# Design review: a minibinder against a TnsA endonuclease N-terminal domain-containing protein

Target, an Azospirillum TnsA endonuclease N-terminal domain-containing protein: MRRRIIKPNTRSFTGRHVLPDGSGDVRFESGLERDFLTLLGARDDVLEILEQPVTLTLAGPDGKPRRYTPDFKVTYRDRVVIYEVKYRDQFRKRWPNDRDKYCQARAWAQANGMRFRIVTELTIRTVRFENARFLAAYRDVTPDPALAGTILAALAGGPRTVLDLVRTLCPDRADRVGFYTAFWPMLANRTLRADPRAPIGMDLVVEAAP

Starting binder, 63 residues: MIEFLEKFRKKLSELVKNNDLEDAIKFLYDFKKKIDKDPKKFDKKFKWFFDKNIKFLVEALKI

The predicted pose of the binder on its target:
């Protein structure tokens, strides 16, 4: 389900709003930033995403001012996090130059009731991301109501694997071709629930969402 | 991407109804080869997404 963007009443931030599902007309500086937004779009607790939310004036080397613009400000239901997105190798290569900048950004975030995190492909490009990327294409697809109802009825007794659902609901192989046309959209729109860290496949356990 | 998959799915359904399983699976992999050979028409995101869908369909047809 696509979530409406909620803007702050008093703006101390000037960044560009991104849709909570990570989609839309967003210009990315890197593929990793796009992947991070895809990962965020799979969550149900993200209320607002601002790209390049603020430019900080920090103390630089020799006391000269240094400017820093983090990549994202993400407002969750229960917290606000300022993010820097960086490939691990680049992060390590630049650490001697960037350490003090990040320490100051973290202190600024904490002083304002926010958290500061640096995320890399090790945190972003996980099984959870691969699942989110696949399901993103189905987010706005409406499943056939009759097939959706059949799948929900089959889950009335509790969680089942995809394998069990396919065999039970589609014993004829010709019907199996159509099964995923409802199943993927139902998983993407959270009509069905599964462990987001479990790989999508025949062994995935799914249940009807409350 | 979804519209392309729907056309593909309809053709596959016809083959499964009228032919044995091996012909349907061959159709899937032959079409994958076509997509892999044409990088100008099918970008990396489309190929990845299509490959995932092929994998899931083959699994479903074989059980």
């Amino acid at each position: 389900m696509r979530r409406r963007i909620i803007k702050p009443n008093t703006r101390s931030f000037t960044g560009r709003h991104v849709l909570p599902d990570g989609s839309g007309d967003v210009r990315f500086e890197s593929g990793l930033e796009r992947d991070f937004l895809t990962l965020l779009g799979a969550r149900d607790d993200v209320l607002e995403i601002l790209e390049q939310p603020v430019t900080l004036t920090l103390a630089g080397p020799d006391g000269k001012p240094r400017r820093y613009t983090p990549d994202f400000k993400v407002t969750y239901r229960d917290r606000v996090v300022i993010y820097e997105v960086k490939y691990r190798d680049q992060f390590r290569k630049r650490w001697p130059n960037d350490r003090d900048k990040y320490c100051q950004a973290r202190a600024w975030a904490q002083a304002n009731g926010m958290r500061f995190r640096i995320v890399t492909e090790l945190t972003i490009r996980t099984v959870r991301f691969e699942n989110a990327r696949f399901l993103a294409a189905y987010r706005d697809v409406t499943p056939d109501p009759a097939l959706a109802g059949t799948i929900l009825a089959a889950l009335a007794g509790g969680p089942r694997t995809v394998l069990d659902l396919v065999r039970t609901l589609c014993p004829d192989r010709a019907d199996r071709v159509g099964f995923y046309t409802a199943f993927w959209p139902m998983l993407a729109n959270r009509t069905l629930r599964a462990d987001p860290r479990a790989p999508i496949g025949m062994d995935l356990v799914v249940e009807a969402a409350p | 991407m979804i519209e392309f998959l729907e056309k593909f799915r309809k053709k596959l359904s016809e083959l499964v109804k009228n032919n044995d399983l091996e012909d349907a699976i061959k159709f899937l992999y032959d079409f994958k080869k076509k997509i892999d050979k044409d990088p100008k028409k099918f970008d990396k995101k489309f190929k990845w997404f299509f490959d995932k869908n092929i994998k899931f369909l083959v699994e479903a047809l074989k059980i």

The site was largely helical. Target Phe134, Tyr138, Val177, Tyr180 and Trp184 formed an aromatic and aliphatic surface, which the binder covered with helices 1 and 3. The binder's C-terminal end lay against target Leu163, Val166 and Met202, beside Arg173 and Arg176.

All structures and outcomes here reflect how a predictive model saw the interface; none was measured experimentally.

## Round 1: Arg9 to Leu and Leu57 to Thr

Changing Arg9 to Leu in helix 1 and Leu57 to Thr in helix 3 left predicted affinity about the same, so the starting design remained the current lead. Leu9 kept the arginine's contact with target Val177 but lost Thr181, while Thr57 still met Val177. A smaller, more polar residue at 57 seemed tolerable in this pairing.

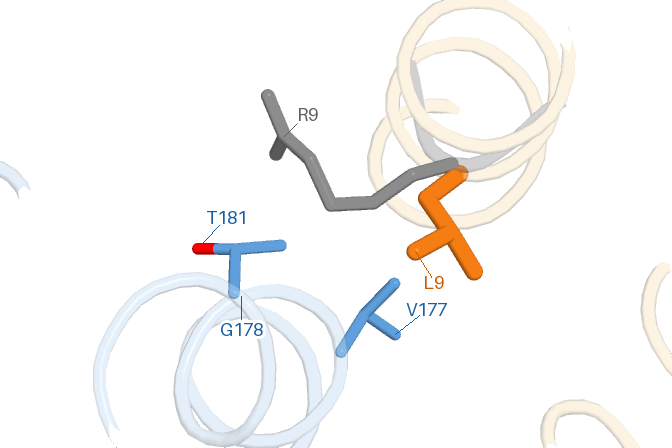
Arg9 to Leu near target Val177 and Thr181, with the old side chain gray, the new one orange and target residues blue. Each close-up shows one of several predicted models, with close polar atoms joined by dashes; the text goes by what most predictions agree on, which may be fewer bonds.

## Round 2: Leu61 to Asn

The calculation strongly disfavored Leu61 to Asn, near the end of helix 3. Leucine had rested against target Arg173, with a backbone hydrogen bond between them, and the variant could not be placed reliably. Asparagine offers the same backbone, so the loss of nonpolar side-chain surface was the likelier cause.

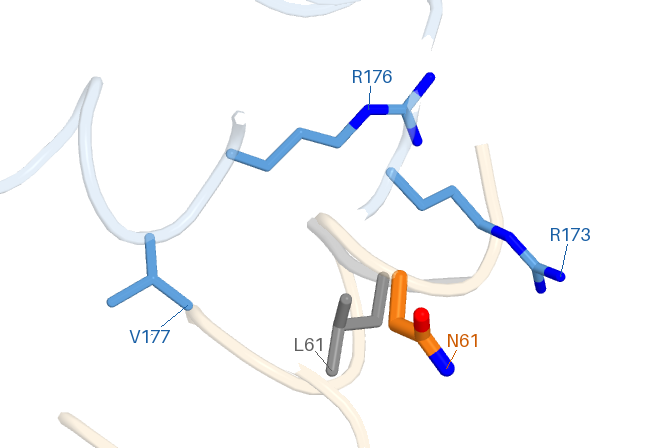
Leu61 to Asn beside target Arg173, Arg176 and Val177.

## Round 3: Leu61 to Asp

Leu61 to Asp was expected to reduce affinity sharply. A carboxylate might seem a natural partner for target Arg173, but no dependable bound arrangement emerged. Arginine also has a hydrocarbon stem, and the results for asparagine and aspartate suggested that packing against it mattered more than matching its charge.

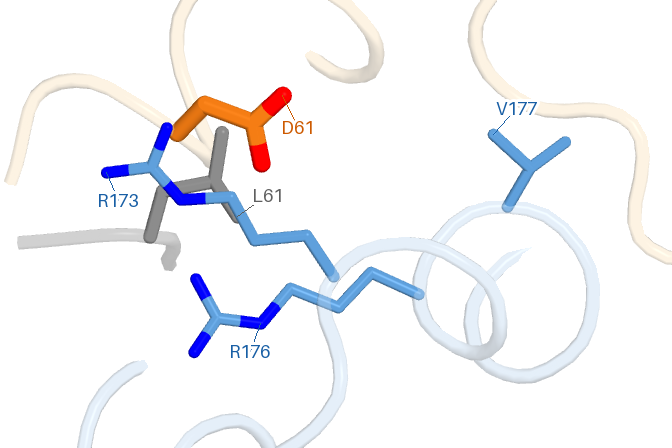
Leu61 to Asp beside target Arg173, Arg176 and Val177.

## Round 4: Ile2 to Val and Leu12 to Lys

Two helix 1 edits, Ile2 to Val and Leu12 to Lys, were heavily disfavored together. The shorter Val2 kept target Val141 but no longer reached Ala137 or Tyr138. Lys12 still met target Val177, though it brought a charge close to that nonpolar residue. Either edit could have been responsible.

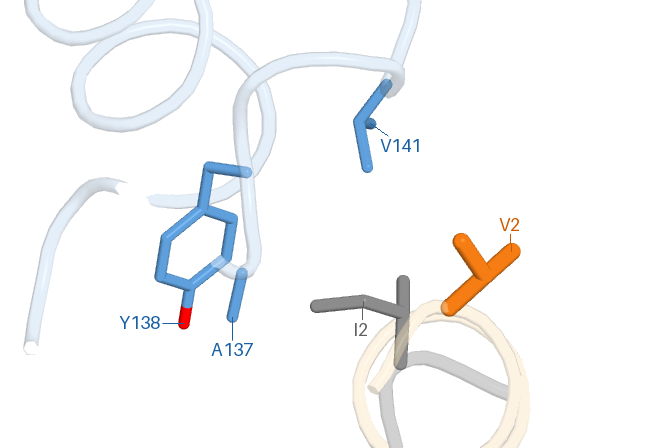
Ile2 to Val with target Ala137, Tyr138 and Val141.

## Round 5: Lys17 to Ile and Phe56 to Gln

Predicted affinity fell steeply with Lys17 to Ile and Phe56 to Gln. In helix 1, Lys17 had touched target Ala174, while Phe56 in helix 3 had nestled among target Phe134, Tyr180, Trp184 and Ile200. The variant's placement was uncertain. A polar amide would suit that hydrophobic pocket poorly, although the pairing did not isolate its effect.

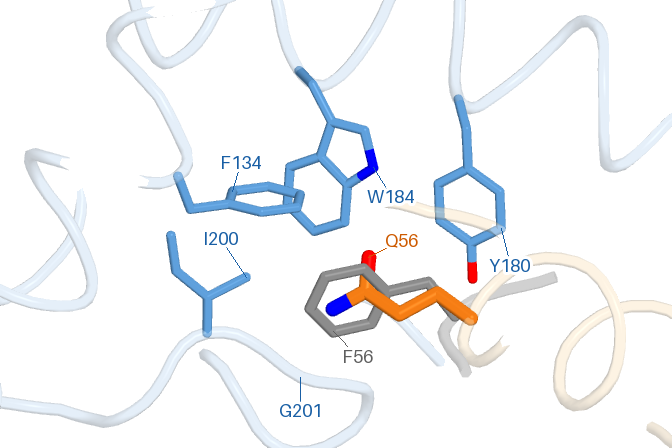
Phe56 to Gln among target Phe134, Tyr180, Trp184 and Ile200.

## Round 6: Lys45 to Tyr

Lys45 to Tyr, in helix 3, made no appreciable difference to the calculation and was not kept. Lysine had lacked a consistent partner, whereas tyrosine lay against target Arg133. That added contact was apparently too little to matter in this design.

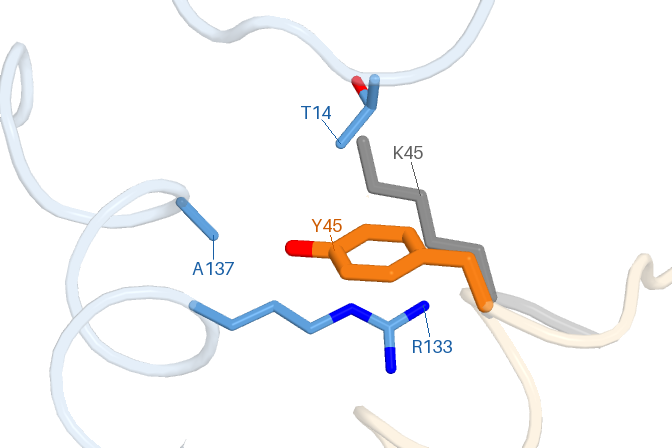
Lys45 to Tyr near target Thr14, Arg133 and Ala137.

## Round 7: Arg9 to Tyr and Ile63 to Met

Arg9 to Tyr with Ile63 to Met was expected to enhance affinity, and this design became the current lead. Tyr9 retained target Val177 and Thr181 and added both packing and a hydrogen bond with Tyr138, drawing on tyrosine's mix of ring and polar tip.

At the C terminus, Met63 kept target Leu163, Val166 and Met202 and traded packing against Arg167 for Arg176. Its backbone hydrogen bonding now included Arg173 as well as Arg176. Elsewhere, binder Leu5 replaced Ile2 against target Tyr138. Both edits plausibly improved the fit, and neither could be credited alone.

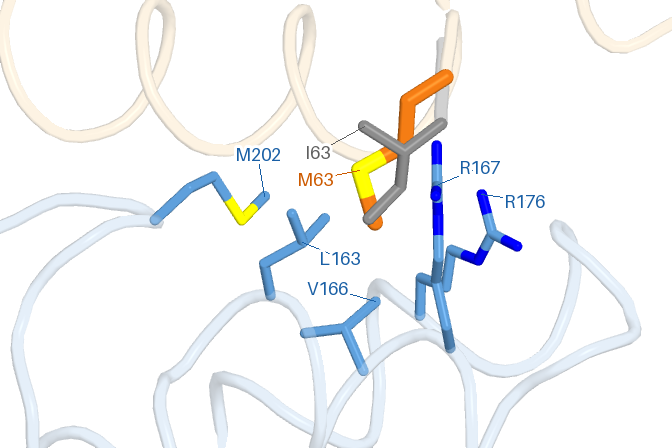
Ile63 to Met with target Leu163, Val166, Arg167, Arg176 and Met202.

## Round 8: Tyr9 to Trp and Phe56 to Leu

Against the new lead, Tyr9 to Trp with Phe56 to Leu was strongly disfavored, and no trustworthy complex was predicted. Tryptophan is bulkier than the tyrosine that had bonded to target Tyr138 and lacks its hydroxyl. Leucine removed the ring that had sat against target Phe134, Trp184 and Ile200. Shape probably mattered at one or both positions.

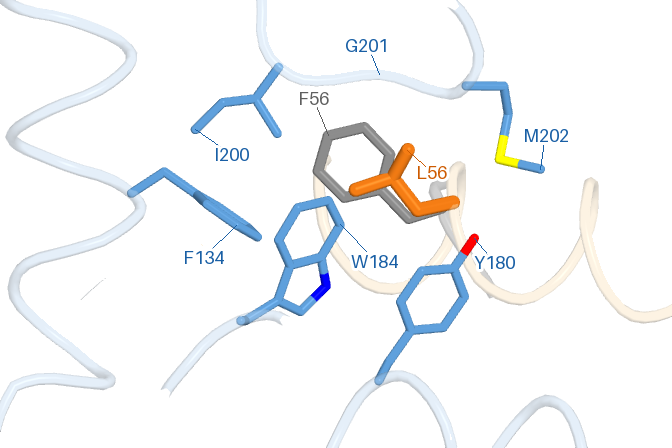
Phe56 to Leu among target Phe134, Tyr180, Trp184 and Ile200.

## Round 9: Tyr9 to Ile and Lys62 to Tyr

A large loss of affinity was predicted for Tyr9 to Ile with Lys62 to Tyr. The binder found no reliable position. Lys62, at the end of helix 3, had only grazed target Arg173, whereas Tyr9 had made a hydrogen bond to target Tyr138 that an isoleucine side chain cannot supply. That made position 9 the more obvious suspect, without clearing the other edit.

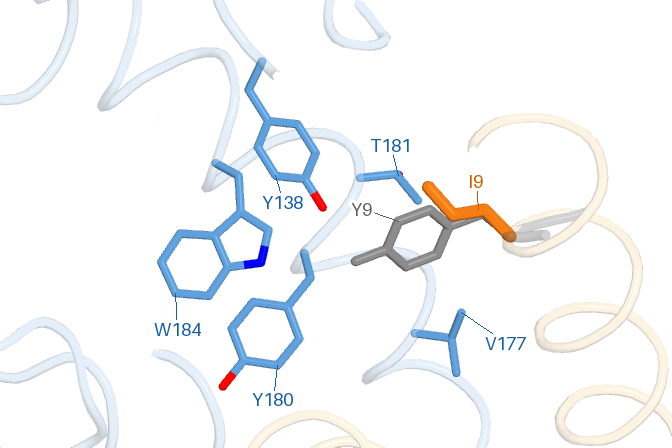
Tyr9 to Ile, with the variant laid onto the earlier design's pose, near target Tyr138, Val177 and Thr181.

## Round 10: Leu5 to Val and Leu61 to Arg

Leu5 to Val with Leu61 to Arg was expected to reduce affinity greatly. Leu5 in helix 1 had leaned on target Tyr138, and Leu61 by now only brushed target Arg173 and Val177. Valine may have been too short, or arginine repelled by the target's arginines, but the modelled complex was too uncertain to tell.

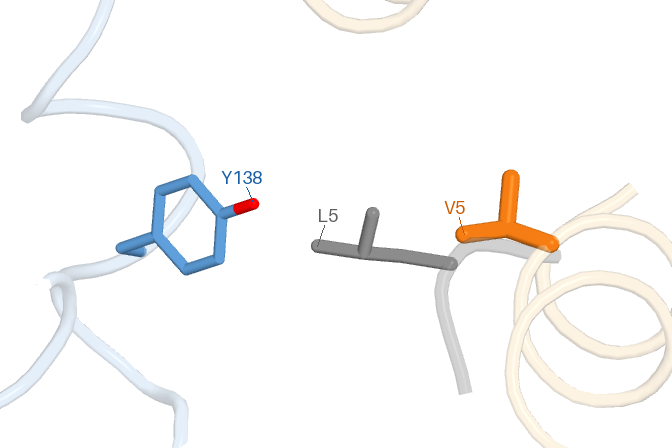
Leu5 to Val, with the variant laid onto the earlier design's pose, beside target Tyr138.

## Round 11: Tyr9 to His and Phe56 to Tyr

The calculation disfavored Tyr9 to His with Phe56 to Tyr. His9 held target Val177 and Thr181 but lost Tyr138, as did binder Leu5. Tyr56 kept the phenylalanine's partners and also touched target Tyr180. Retaining rings may have preserved the binding arrangement, with the cost coming from the missing hydrogen bond or from a hydroxyl in the hydrophobic pocket.

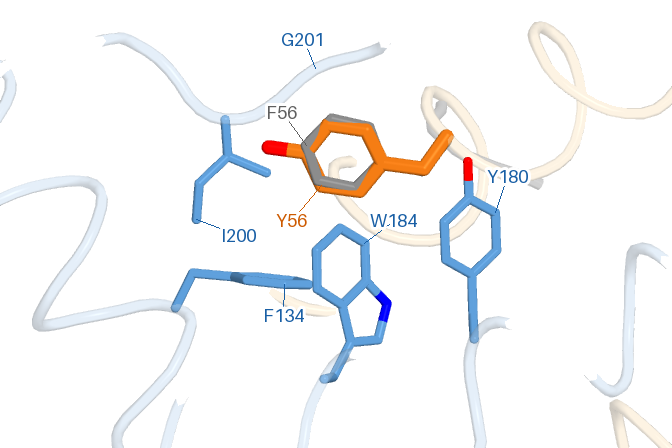
Phe56 to Tyr among target Phe134, Tyr180, Trp184 and Ile200.

## Round 12: Lys45 to Tyr

Lys45 to Tyr, now alongside Tyr9 and Met63, was favored by the calculation and joined the current lead. Where lysine had made no lasting contact, the ring packed against target His17 as well as Arg133. His17 had not been engaged in round 6, so the intervening edits may have seated the binder in a way that let tyrosine bridge these residues.

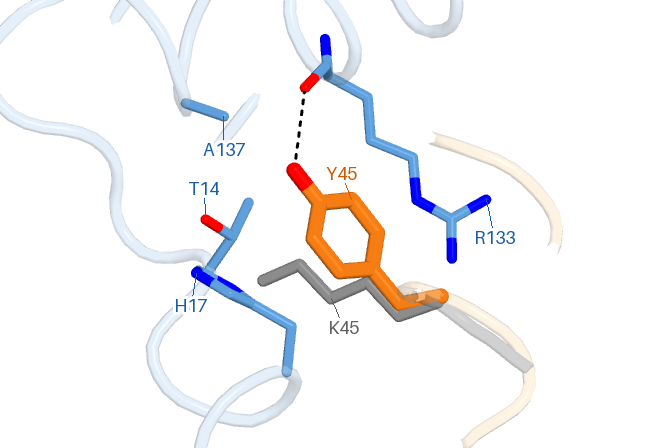
Lys45 to Tyr, with the old binder laid onto the new pose, near target His17 and Arg133.

## Round 13: Ile2 to Val and Asp43 to Trp

Combining Ile2 to Val with Asp43 to Trp cut predicted affinity severely and left the binder's position unresolved. Ile2 had contacted target Asp140, while Asp43, in a loop, had skimmed target Leu19. These modest contacts did not explain so large an effect.

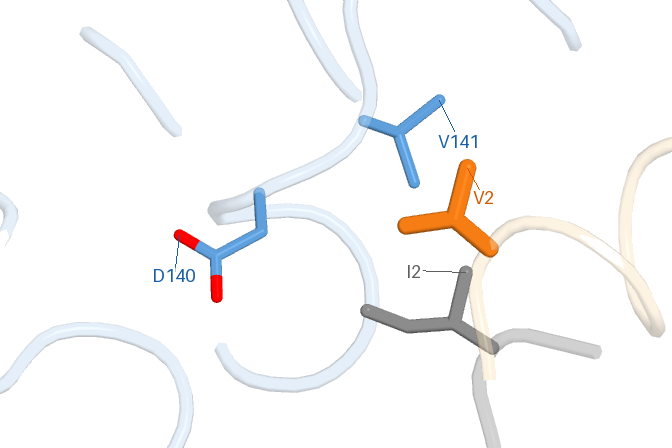
Ile2 to Val beside target Asp140 and Val141.

## Round 14: Met63 to Lys

Met63 to Lys was strongly disfavored. Methionine's packing against target Leu163, Val166 and Met202 disappeared, along with its backbone hydrogen bonds, and lysine made only glancing contact with target Arg167, Arg173 and Arg176. A new backbone hydrogen bond between binder Lys62 and target Arg173 did not compensate. A positive charge probably suited neither the nonpolar patch nor its arginine rim.

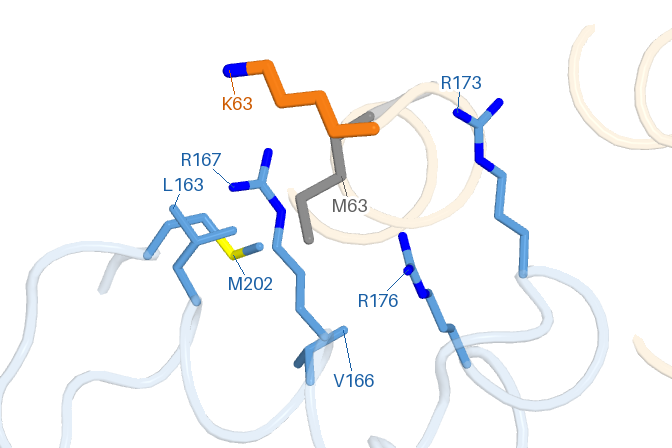
Met63 to Lys with target Leu163, Val166, Arg173, Arg176 and Met202.

## Round 15: Leu12 to Phe

Leu12 to Phe was expected to reduce affinity. The ring still met target Val177, but binder Tyr9 lost its packing against Tyr138, and binder Val16 lost Val177. New contacts from binder Ser13, Lys17 and Met63 did not offset this. The extra bulk may have nudged helix 1 out of its better fit.

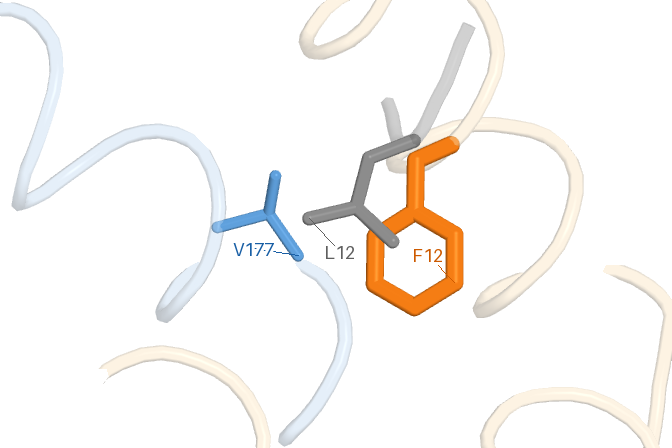
Leu12 to Phe beside target Val177.

## Round 16: Tyr9 to Ile and Leu57 to Met

The calculation heavily disfavored Tyr9 to Ile with Leu57 to Met. Ile9 retained target Val177 and Thr181 but made no contact with Tyr138. Leu57 had packed against target Val177 and Tyr180, whereas methionine scarcely reached Tyr180. Binder Met63 also lost its backbone hydrogen bond with target Arg173, suggesting that the disturbance spread beyond the edited sites.

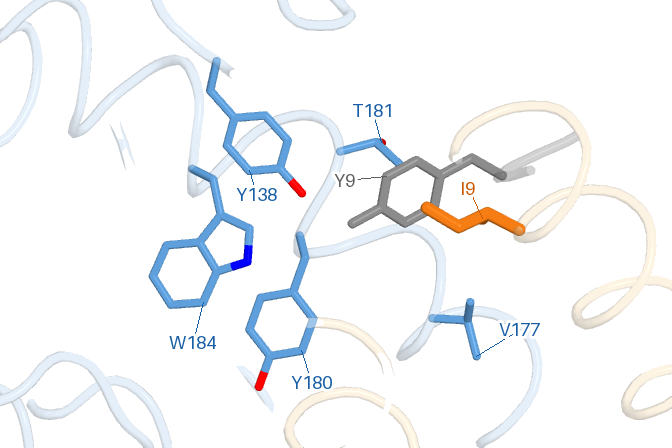
Tyr9 to Ile near target Tyr138, Val177 and Thr181.

## Round 17: Phe56 to His

On its own, Phe56 to His was expected to reduce affinity sharply. Phenylalanine had filled the space among target Phe134, Tyr180, Trp184 and Ile200, and histidine gave no convincing complex. Histidine is aromatic but smaller and more polar, so the pocket appeared to need a large hydrophobic ring.

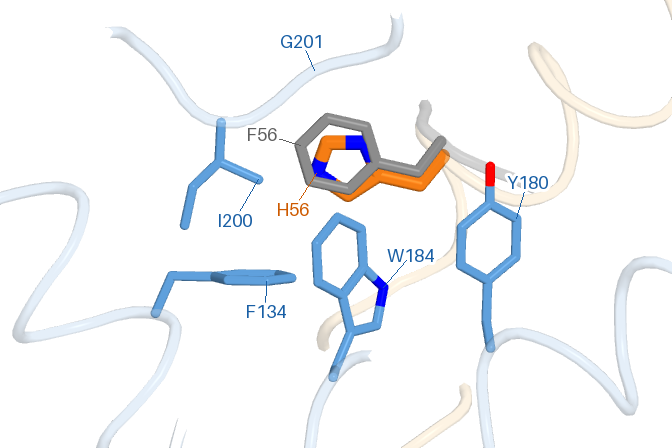
Phe56 to His among target Phe134, Tyr180, Trp184 and Ile200.

## Round 18: Leu5 to Gln and Leu61 to Tyr

Leu5 to Gln with Leu61 to Tyr was strongly disfavored, leaving the current lead unchanged. The variant could not be positioned with confidence. Glutamine put a polar group where leucine had covered target Tyr138, and tyrosine added bulk near target Arg173 and Val177. Either could have disturbed the interface or the binder's own packing.

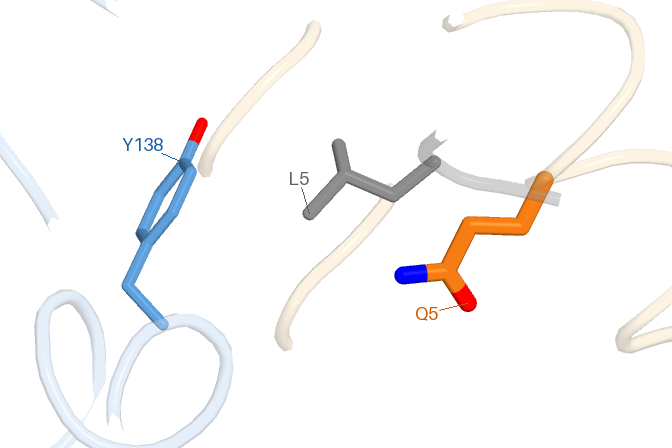
Leu5 to Gln, with the variant laid onto the earlier design's pose, beside target Tyr138.

## The final design

The best design was the lead from round 12, carrying Arg9 to Tyr, Lys45 to Tyr and Ile63 to Met. Together these edits were expected to enhance affinity greatly over the start, and the interface was predicted with confidence.

Final binder: MIEFLEKFYKKLSELVKNNDLEDAIKFLYDFKKKIDKDPKKFDKYFKWFFDKNIKFLVEALKM

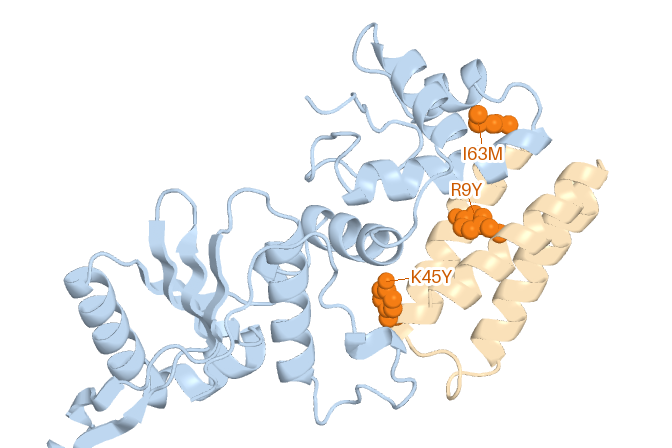
The final complex, with the target pale blue, the binder pale orange and side chains that differ from the start as orange spheres.

## What this target wants from a binder

The predictions favored phenylalanine at binder position 56, in the pocket formed by target Phe134, Tyr180, Trp184 and Ile200. Every variant replacing it was disfavored, although only histidine was tested alone. Binder Trp48, Phe49, Lys52 and Asn53 also gathered around target Phe134, with Asn53 hydrogen bonding to Tyr138, but these were never varied.

Around that center, the favored binder had tyrosine at 9 to engage target Tyr138 and methionine at 63 to cover the patch at target Leu163, Val166 and Met202. These arrived as a pair, and tyrosine at 45, spanning target His17 and Arg133, helped only once they were present. Aliphatic residues completed the surface, with binder Leu5 on target Tyr138 and binder Leu12, Val16 and Leu57 around target Val177.

The predictions argued against lysine at binder position 63, added bulk at 12, and asparagine or aspartate at 61, where no variant matched leucine despite its light contact in the later leads. Shortening Ile2 or replacing Leu5 or Tyr9 was also disfavored, though only in paired edits. Near the target's arginines, the calculation favored nonpolar packing and backbone hydrogen bonds over added charge of either sign.